The target is a phage tail E family protein from Burkholderiales.

Target sequence: MTDTADTTSATTETSTSTPPALPPHTVTLDTPIQRGSQTVTHVTLRRPLSGELRGLSLASLLQLDVAQLQMLLPRITAPLLTRAEIDQLDPADLVQLGVEVTGFFLTKADRLPLSPTA

Starting minibinder: SEEEADRLMERFEEIFRRYEEILREAGAGPRKRRRILRRFREIFERSRPRFGRRRFESFYRRYFGRS

Modelled complex:
Amino acid sequence: MTDTADTTSATTETSTSTPPALPPHTVTLDTPIQRGSQTVTHVTLRRPLSGELRGLSLASLLQLDVAQLQMLLPRITAPLLTRAEIDQLDPADLVQLGVEVTGFFLTKADRLPLSPTA
Amino acid sequence: SEEEADRLMERFEEIFRRYEEILREAGAGPRKRRRILRRFREIFERSRPRFGRRRFESFYRRYFGRS
């Protein structure tokens, strides 16, 4: 039986008899998303491009603003999550996704302007 | 500067506490909260200024009991 190892960076599990780790920035959902015959248990995030952040507030994203996460997450998740699926997420899973988003911004120098730039 | 690092750490602690509050209000169990908060620690350490580690570990120990 083959997996769908050809679509993305699916190099992670095809050659390993015991997959030791998930891809970087992968969240294991405690409440998996049902998609017909498939269940989404793992969501991998990639670093957003600058254009994908247009119109979003880093401060709001870090506070788990659902509307802003709903705008960002469908652009950067694999598998891509729909807005409806994000609306139905268990809040703890939403927090897990937000944590990964936070990490992308903290590695960008001085990422959080903790106060207005003075 | 050490003052800027302290302020960054205080802000991180506020966000961390806010996330923990959200999780608790949503009814997330202690295991899930601990897992998520541990992920925050990992992210902070990867991104950190050098001096923030000690303060974050003290904060982490308060929430998880032992370092």

None of these binders has been made or tested, so every structure and outcome is computed rather than measured.

What does I36V, in the binder's second helix, do?

Result: The swap is predicted to weaken binding, and the starting design remains the current lead. I36 rests against target A92 and Q96. Valine is one carbon shorter and may fill that space less well, though the candidate cannot be placed reliably enough to tell.

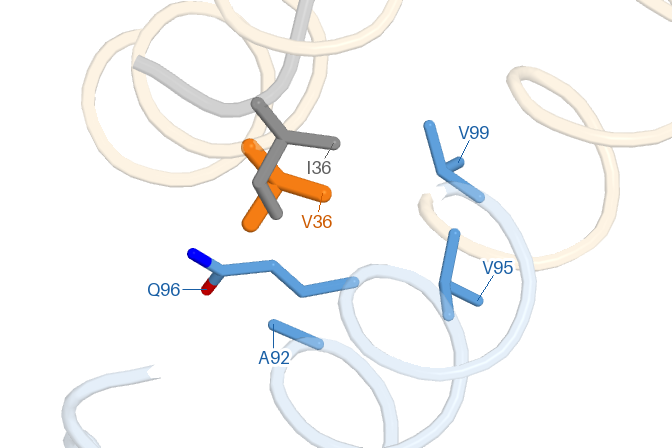
I36V beside target A92, V95, Q96 and V99, with the old side chain gray, the new one orange and target residues blue. These views use one predicted model apiece and draw its polar contacts as dashes; a bond that most other predictions lack is treated as absent in the text.

How does S47N, farther along the second helix, fare?

Result: It scores far above the starting design and becomes the current lead. Serine and asparagine both only graze target L106 and T107, so local contacts do not explain the gain. Elsewhere, binder F12 now meets target L106 and binder R50 hydrogen-bonds to that residue's backbone, while binder F40 loses target T102. The benefit may therefore be indirect.

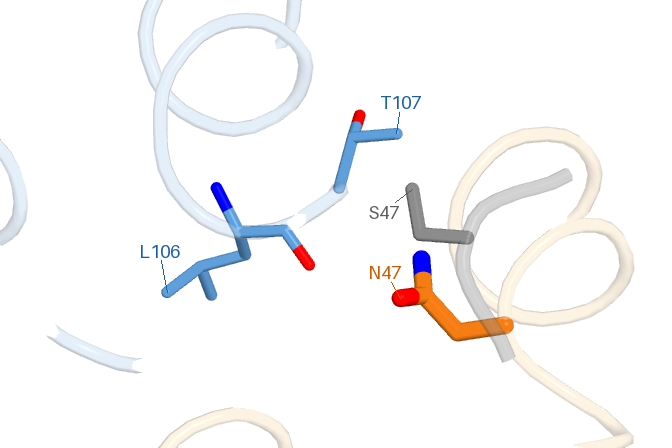
S47N with target L106 and T107.

What follows from Y19R in the first helix?

Result: Predicted binding is much weaker. Y19 nestles among target L62, L64, V95, G98 and V99, hydrogen-bonding to T102 and the backbones of L62 and G98. Arginine yields no dependable model of the complex, plausibly because a flexible, charged side chain suits this largely nonpolar patch poorly.

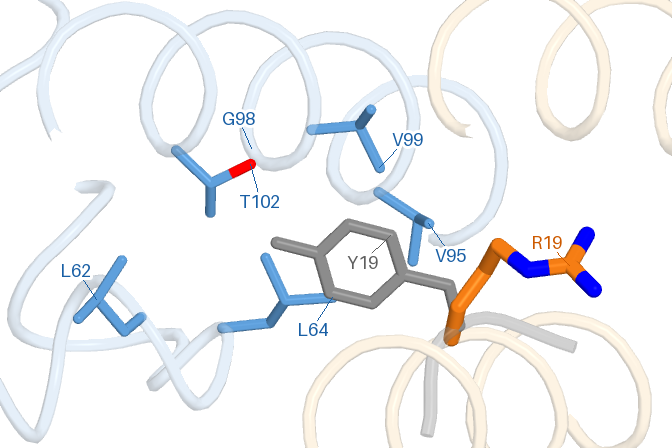
Y19R among target L62, L64, V95, G98, V99 and T102.

How does the first helix take R11N+F12Y+E14D?

Result: The candidate underperforms badly in silico. Binder R11 lies against target L106 and binder E14 brushes target Q63, but neither shorter replacement holds a contact. Binder Y12 keeps target L106 and adds a hydrogen bond to D110. The binder also shifts, gaining contacts with target D30, E100 and T102 but losing its R50 backbone bond. No single swap can be blamed.

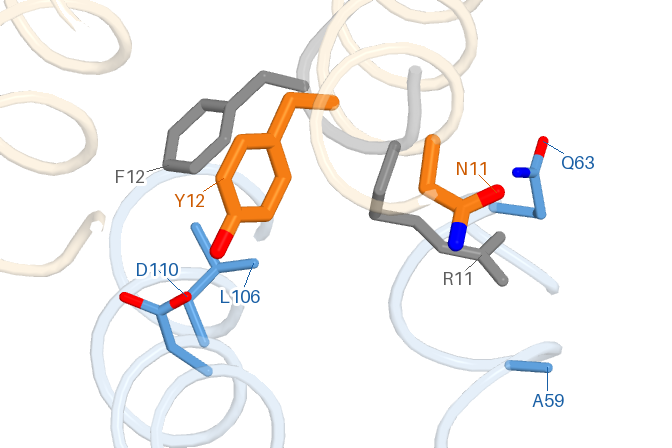
F12Y and R11N with target A59, Q63, L106 and D110.

What about F12L+I22T+L23F, also in the first helix?

Result: This is expected to be a much weaker binder. In the current lead, F12 touches target L106, I22 touches target L64, P91 and V95, and L23 touches target A92 and V95. Resizing these nonpolar side chains and introducing a polar threonine may spoil the fit, but the new arrangement is uncertain.

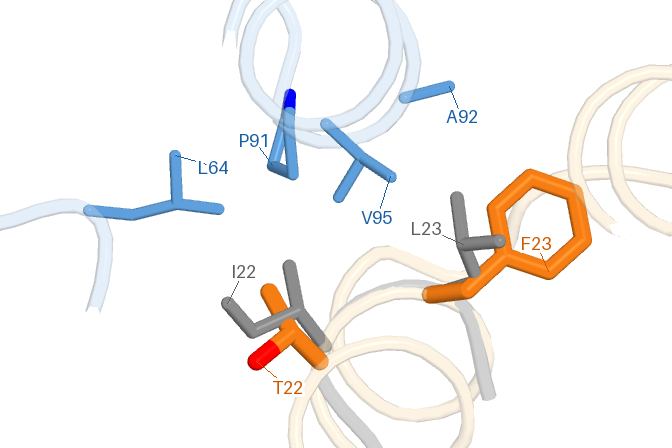
I22T and L23F laid onto the earlier design's pose, with target L64, P91, A92 and V95.

Where does F12V+R18A+L23F land?

Result: It scores far below the current lead and finds no convincing position on the target. Valine removes the ring that meets target L106, alanine drops a side chain that skims target Q63, and phenylalanine adds bulk beside target A92 and V95. L23F recurs here, but its own effect is not isolated.

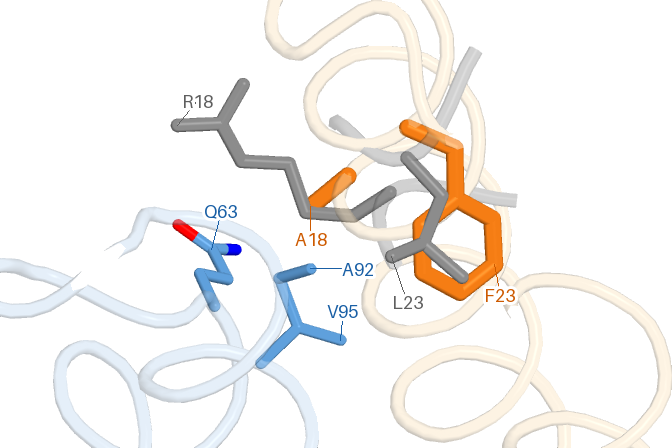
L23F and R18A with target Q63, A92 and V95.

What happens with A26Q+L37Y+F40Y, spanning the first two helices?

Result: The swaps are predicted to weaken binding greatly. Binder A26 sits against target P91, binder L37 lightly touches target V95 and V99, and binder F40 leans on target V99. Each replacement is larger and more polar, which may suit this hydrophobic surface poorly, although no reliable structure confirms it.

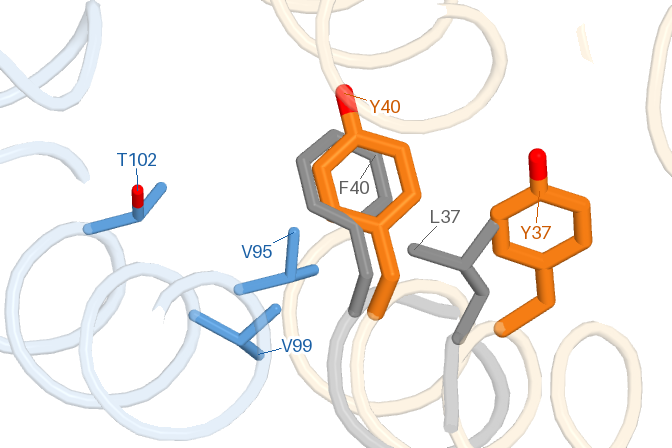
F40Y and L37Y overlaid on the earlier design's pose, with target V95, V99 and T102.

How does R39K, in the second helix, compare?

Result: Predicted binding is far weaker. R39 lies along target V99 and E100 and forms a salt bridge with the latter. Lysine keeps the charge, yet the binder's placement becomes uncertain. Arginine's longer reach and flat, hydrogen-bonding tip probably matter too.

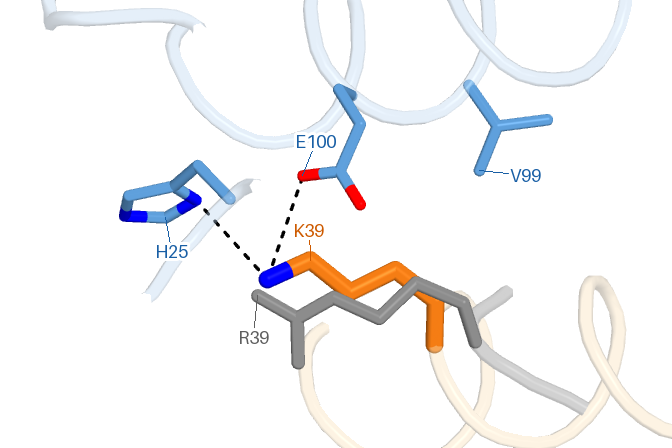
R39K with target H25, V99 and E100.

What is the effect of I15S+I43S+N47W?

Result: The candidate falls far below the current lead in silico, with its contacts unresolved. The serines replace nonpolar side chains that meet target L62 (binder I15) and target V99 and G103 (binder I43), while tryptophan puts a large ring near target L106 and T107. Lost packing, crowding or both could be responsible.

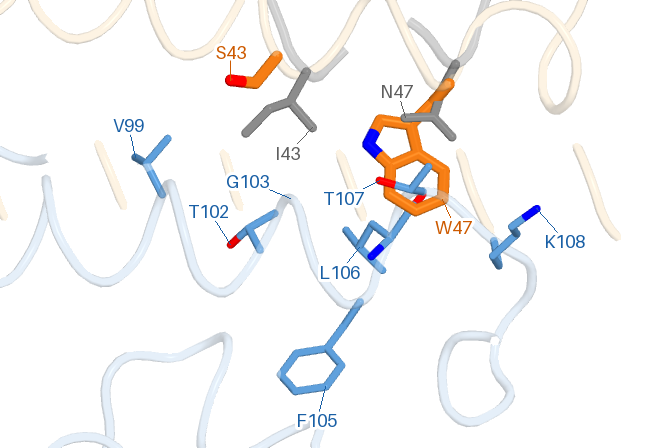
N47W and I43S laid onto the earlier design's pose, with target residues including V99, G103, L106 and T107.

How does F12M+E14D+Y19M, all in the first helix, turn out?

Result: A much weaker binder is expected. Flexible methionines replace the rings that meet target L106 and the patch around target V95, and aspartate shortens the side chain near target Q63. Losing the hydrogen bonds of binder Y19 is a likely contributor, but the swaps come together and give no trustworthy complex.

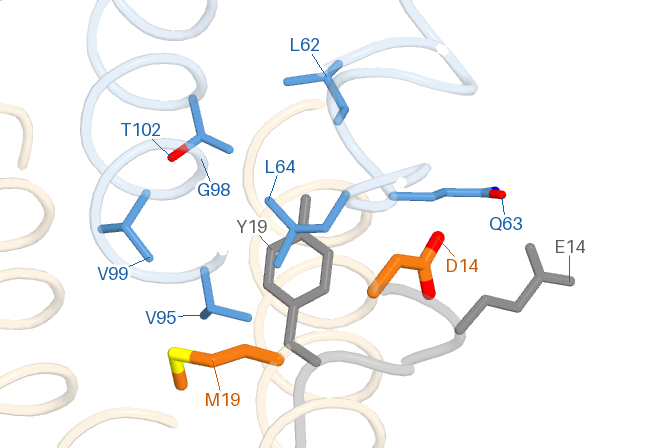
Y19M and E14D with target residues including L62, Q63, V95 and T102.

What does Y19F do?

Result: It is predicted to weaken binding sharply. Phenylalanine still contacts target L64, V95, G98 and V99, but loses the packing with L62 and the hydrogen bonds to T102 and the L62 and G98 backbones. Only the hydroxyl is removed, which suggests that this group anchors the ring.

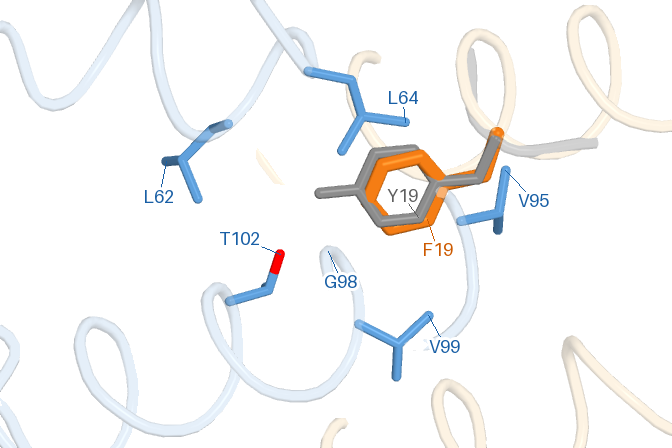
Y19F among target L62, L64, V95, G98, V99 and T102.

And R50D, in the second helix?

Result: This candidate scores far below the current lead. R50 hydrogen-bonds to the backbone of target L106, whereas the short, negative aspartate cannot donate such a bond and makes no lasting contact. New packing elsewhere, against target E100, T102 and T107, apparently does not compensate.

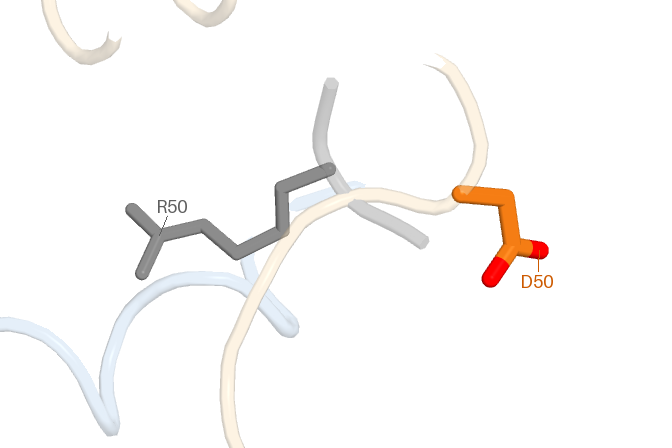
R50D with the old binder laid onto the new pose and no target residue near enough to draw.

What comes of E14S+I15T+F16Y in the first helix?

Result: The candidate outperforms the current lead in silico and replaces it, carrying S47N along. Binder S14 brushes target Q63 just as glutamate does. Binder T15 trades isoleucine's packing against target L62 for light touches on L62, Q63 and T102, and neither ring at binder position 16 steadily meets the target. Farther away, binder N47 gains a hydrogen bond to target T107. That bond may help, but no one swap can take the credit.

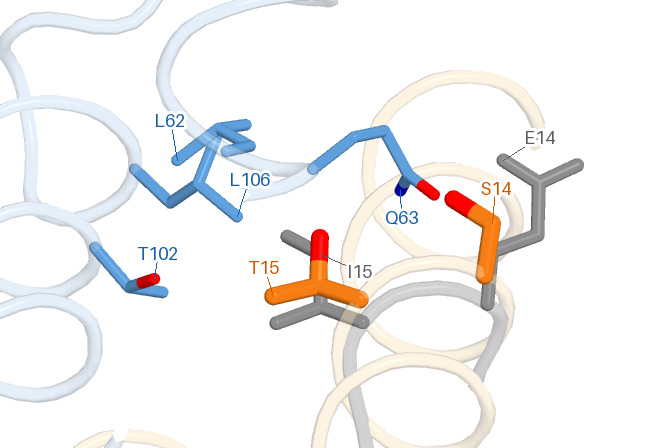
I15T and E14S with target L62, Q63, T102 and L106.

How does I22L+E57D+S58R, in the first and third helices, fare?

Result: Predicted binding is much weaker. I22 contacts target L64 and V95, while leucine, branched differently, keeps only L64. Binder N47 gains a bond to the backbone of target L106, evidently without rescuing the candidate. Binder positions 57 and 58 hold no target contact before or after, so I22L is the natural suspect, though indirect effects remain possible.

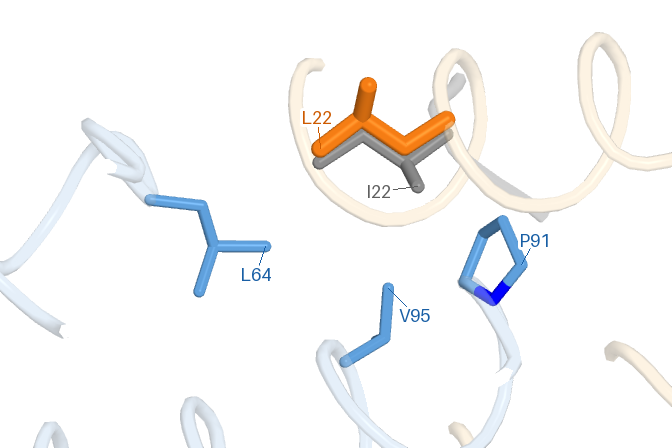
I22L with target L64, P91 and V95.

What about T15I+I22L+F44A?

Result: It underperforms by a wide margin in silico and has no clear binding position. T15I restores the original residue near target L62, and I22L again alters the side chain facing target L64 and V95. Binder F44 has no stable target contact, but its ring may support the binder's own fold. These effects cannot be separated.

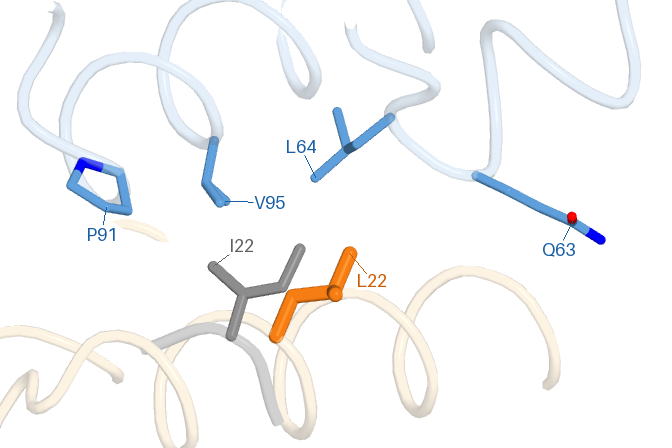
I22L with target Q63, L64, P91 and V95.

Where does Y19I land?

Result: It scores far below the current lead. Isoleucine retains only target L64 and V99 and makes none of tyrosine's hydrogen bonds. Binder N47 and R50 lose their bonds too, despite gains elsewhere such as one from binder S14 to target Q63. With arginine, methionine and phenylalanine also faring poorly, the site appears to need both ring and hydroxyl.

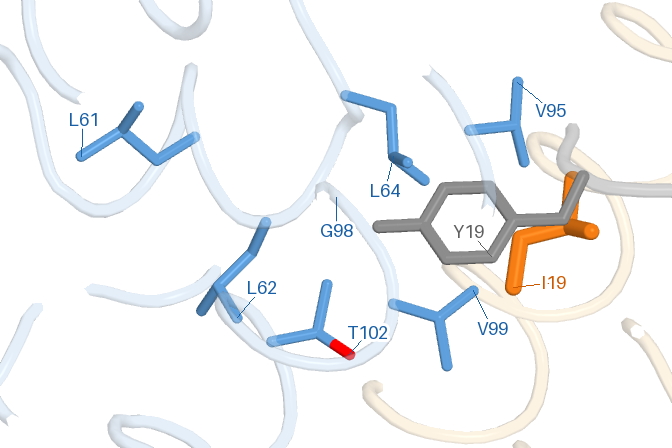
Y19I with target residues including L62, L64, V99 and T102.

What does I36V do in the current lead?

Result: Predicted binding is about the same, and the swap is not kept. Isoleucine touches target Q96, while valine touches target V95 instead, perhaps an even trade. The same swap scores below the starting design, so its cost seems to depend on the rest of the binder.

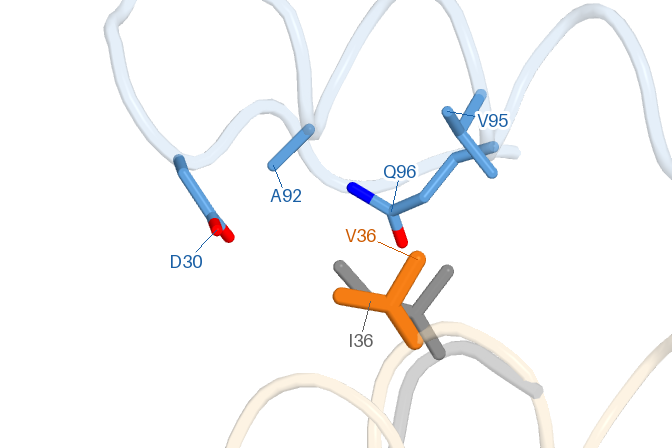
I36V with target D30, A92, V95 and Q96.

The best design overall carries E14S+I15T+F16Y+S47N and is expected to be a far stronger binder than the start, with a confidently modelled interface.

Final sequence: SEEEADRLMERFESTYRRYEEILREAGAGPRKRRRILRRFREIFERNRPRFGRRRFESFYRRYFGRS

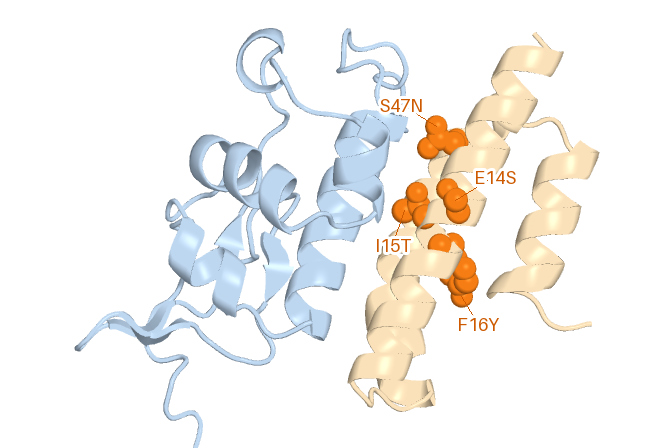
The final complex, with the target pale blue, the binder pale orange and side chains that differ from the start as orange spheres.

The predictions favor a tyrosine at binder position 19, with its ring against target L62, L64, V95 and V99 and its hydroxyl available to T102 and the nearby backbone. Around it they favor nonpolar side chains, as in binder I22, L23, A26, I36, F40 and I43 along the target helix from P91 to G103. Binder L8, R11 and F12 cover target L106.

Among polar contacts, the models favor arginine at binder position 39 for target E100 and H25, arginine at 50 for the backbone of target L106, and asparagine at 47 for target T107. Binder K32 and R35 pair with target D30, though neither is varied here. Small polar residues are accommodated at binder positions 14 and 15, at least alongside Y16.

The predictions argue most clearly against replacing binder Y19, even with phenylalanine, exchanging R39 for lysine, or making position 50 acidic. They also discourage reshaping the binder's nonpolar face at positions 12, 22, 23, 26, 40 and 43, although that evidence comes only from combined swaps.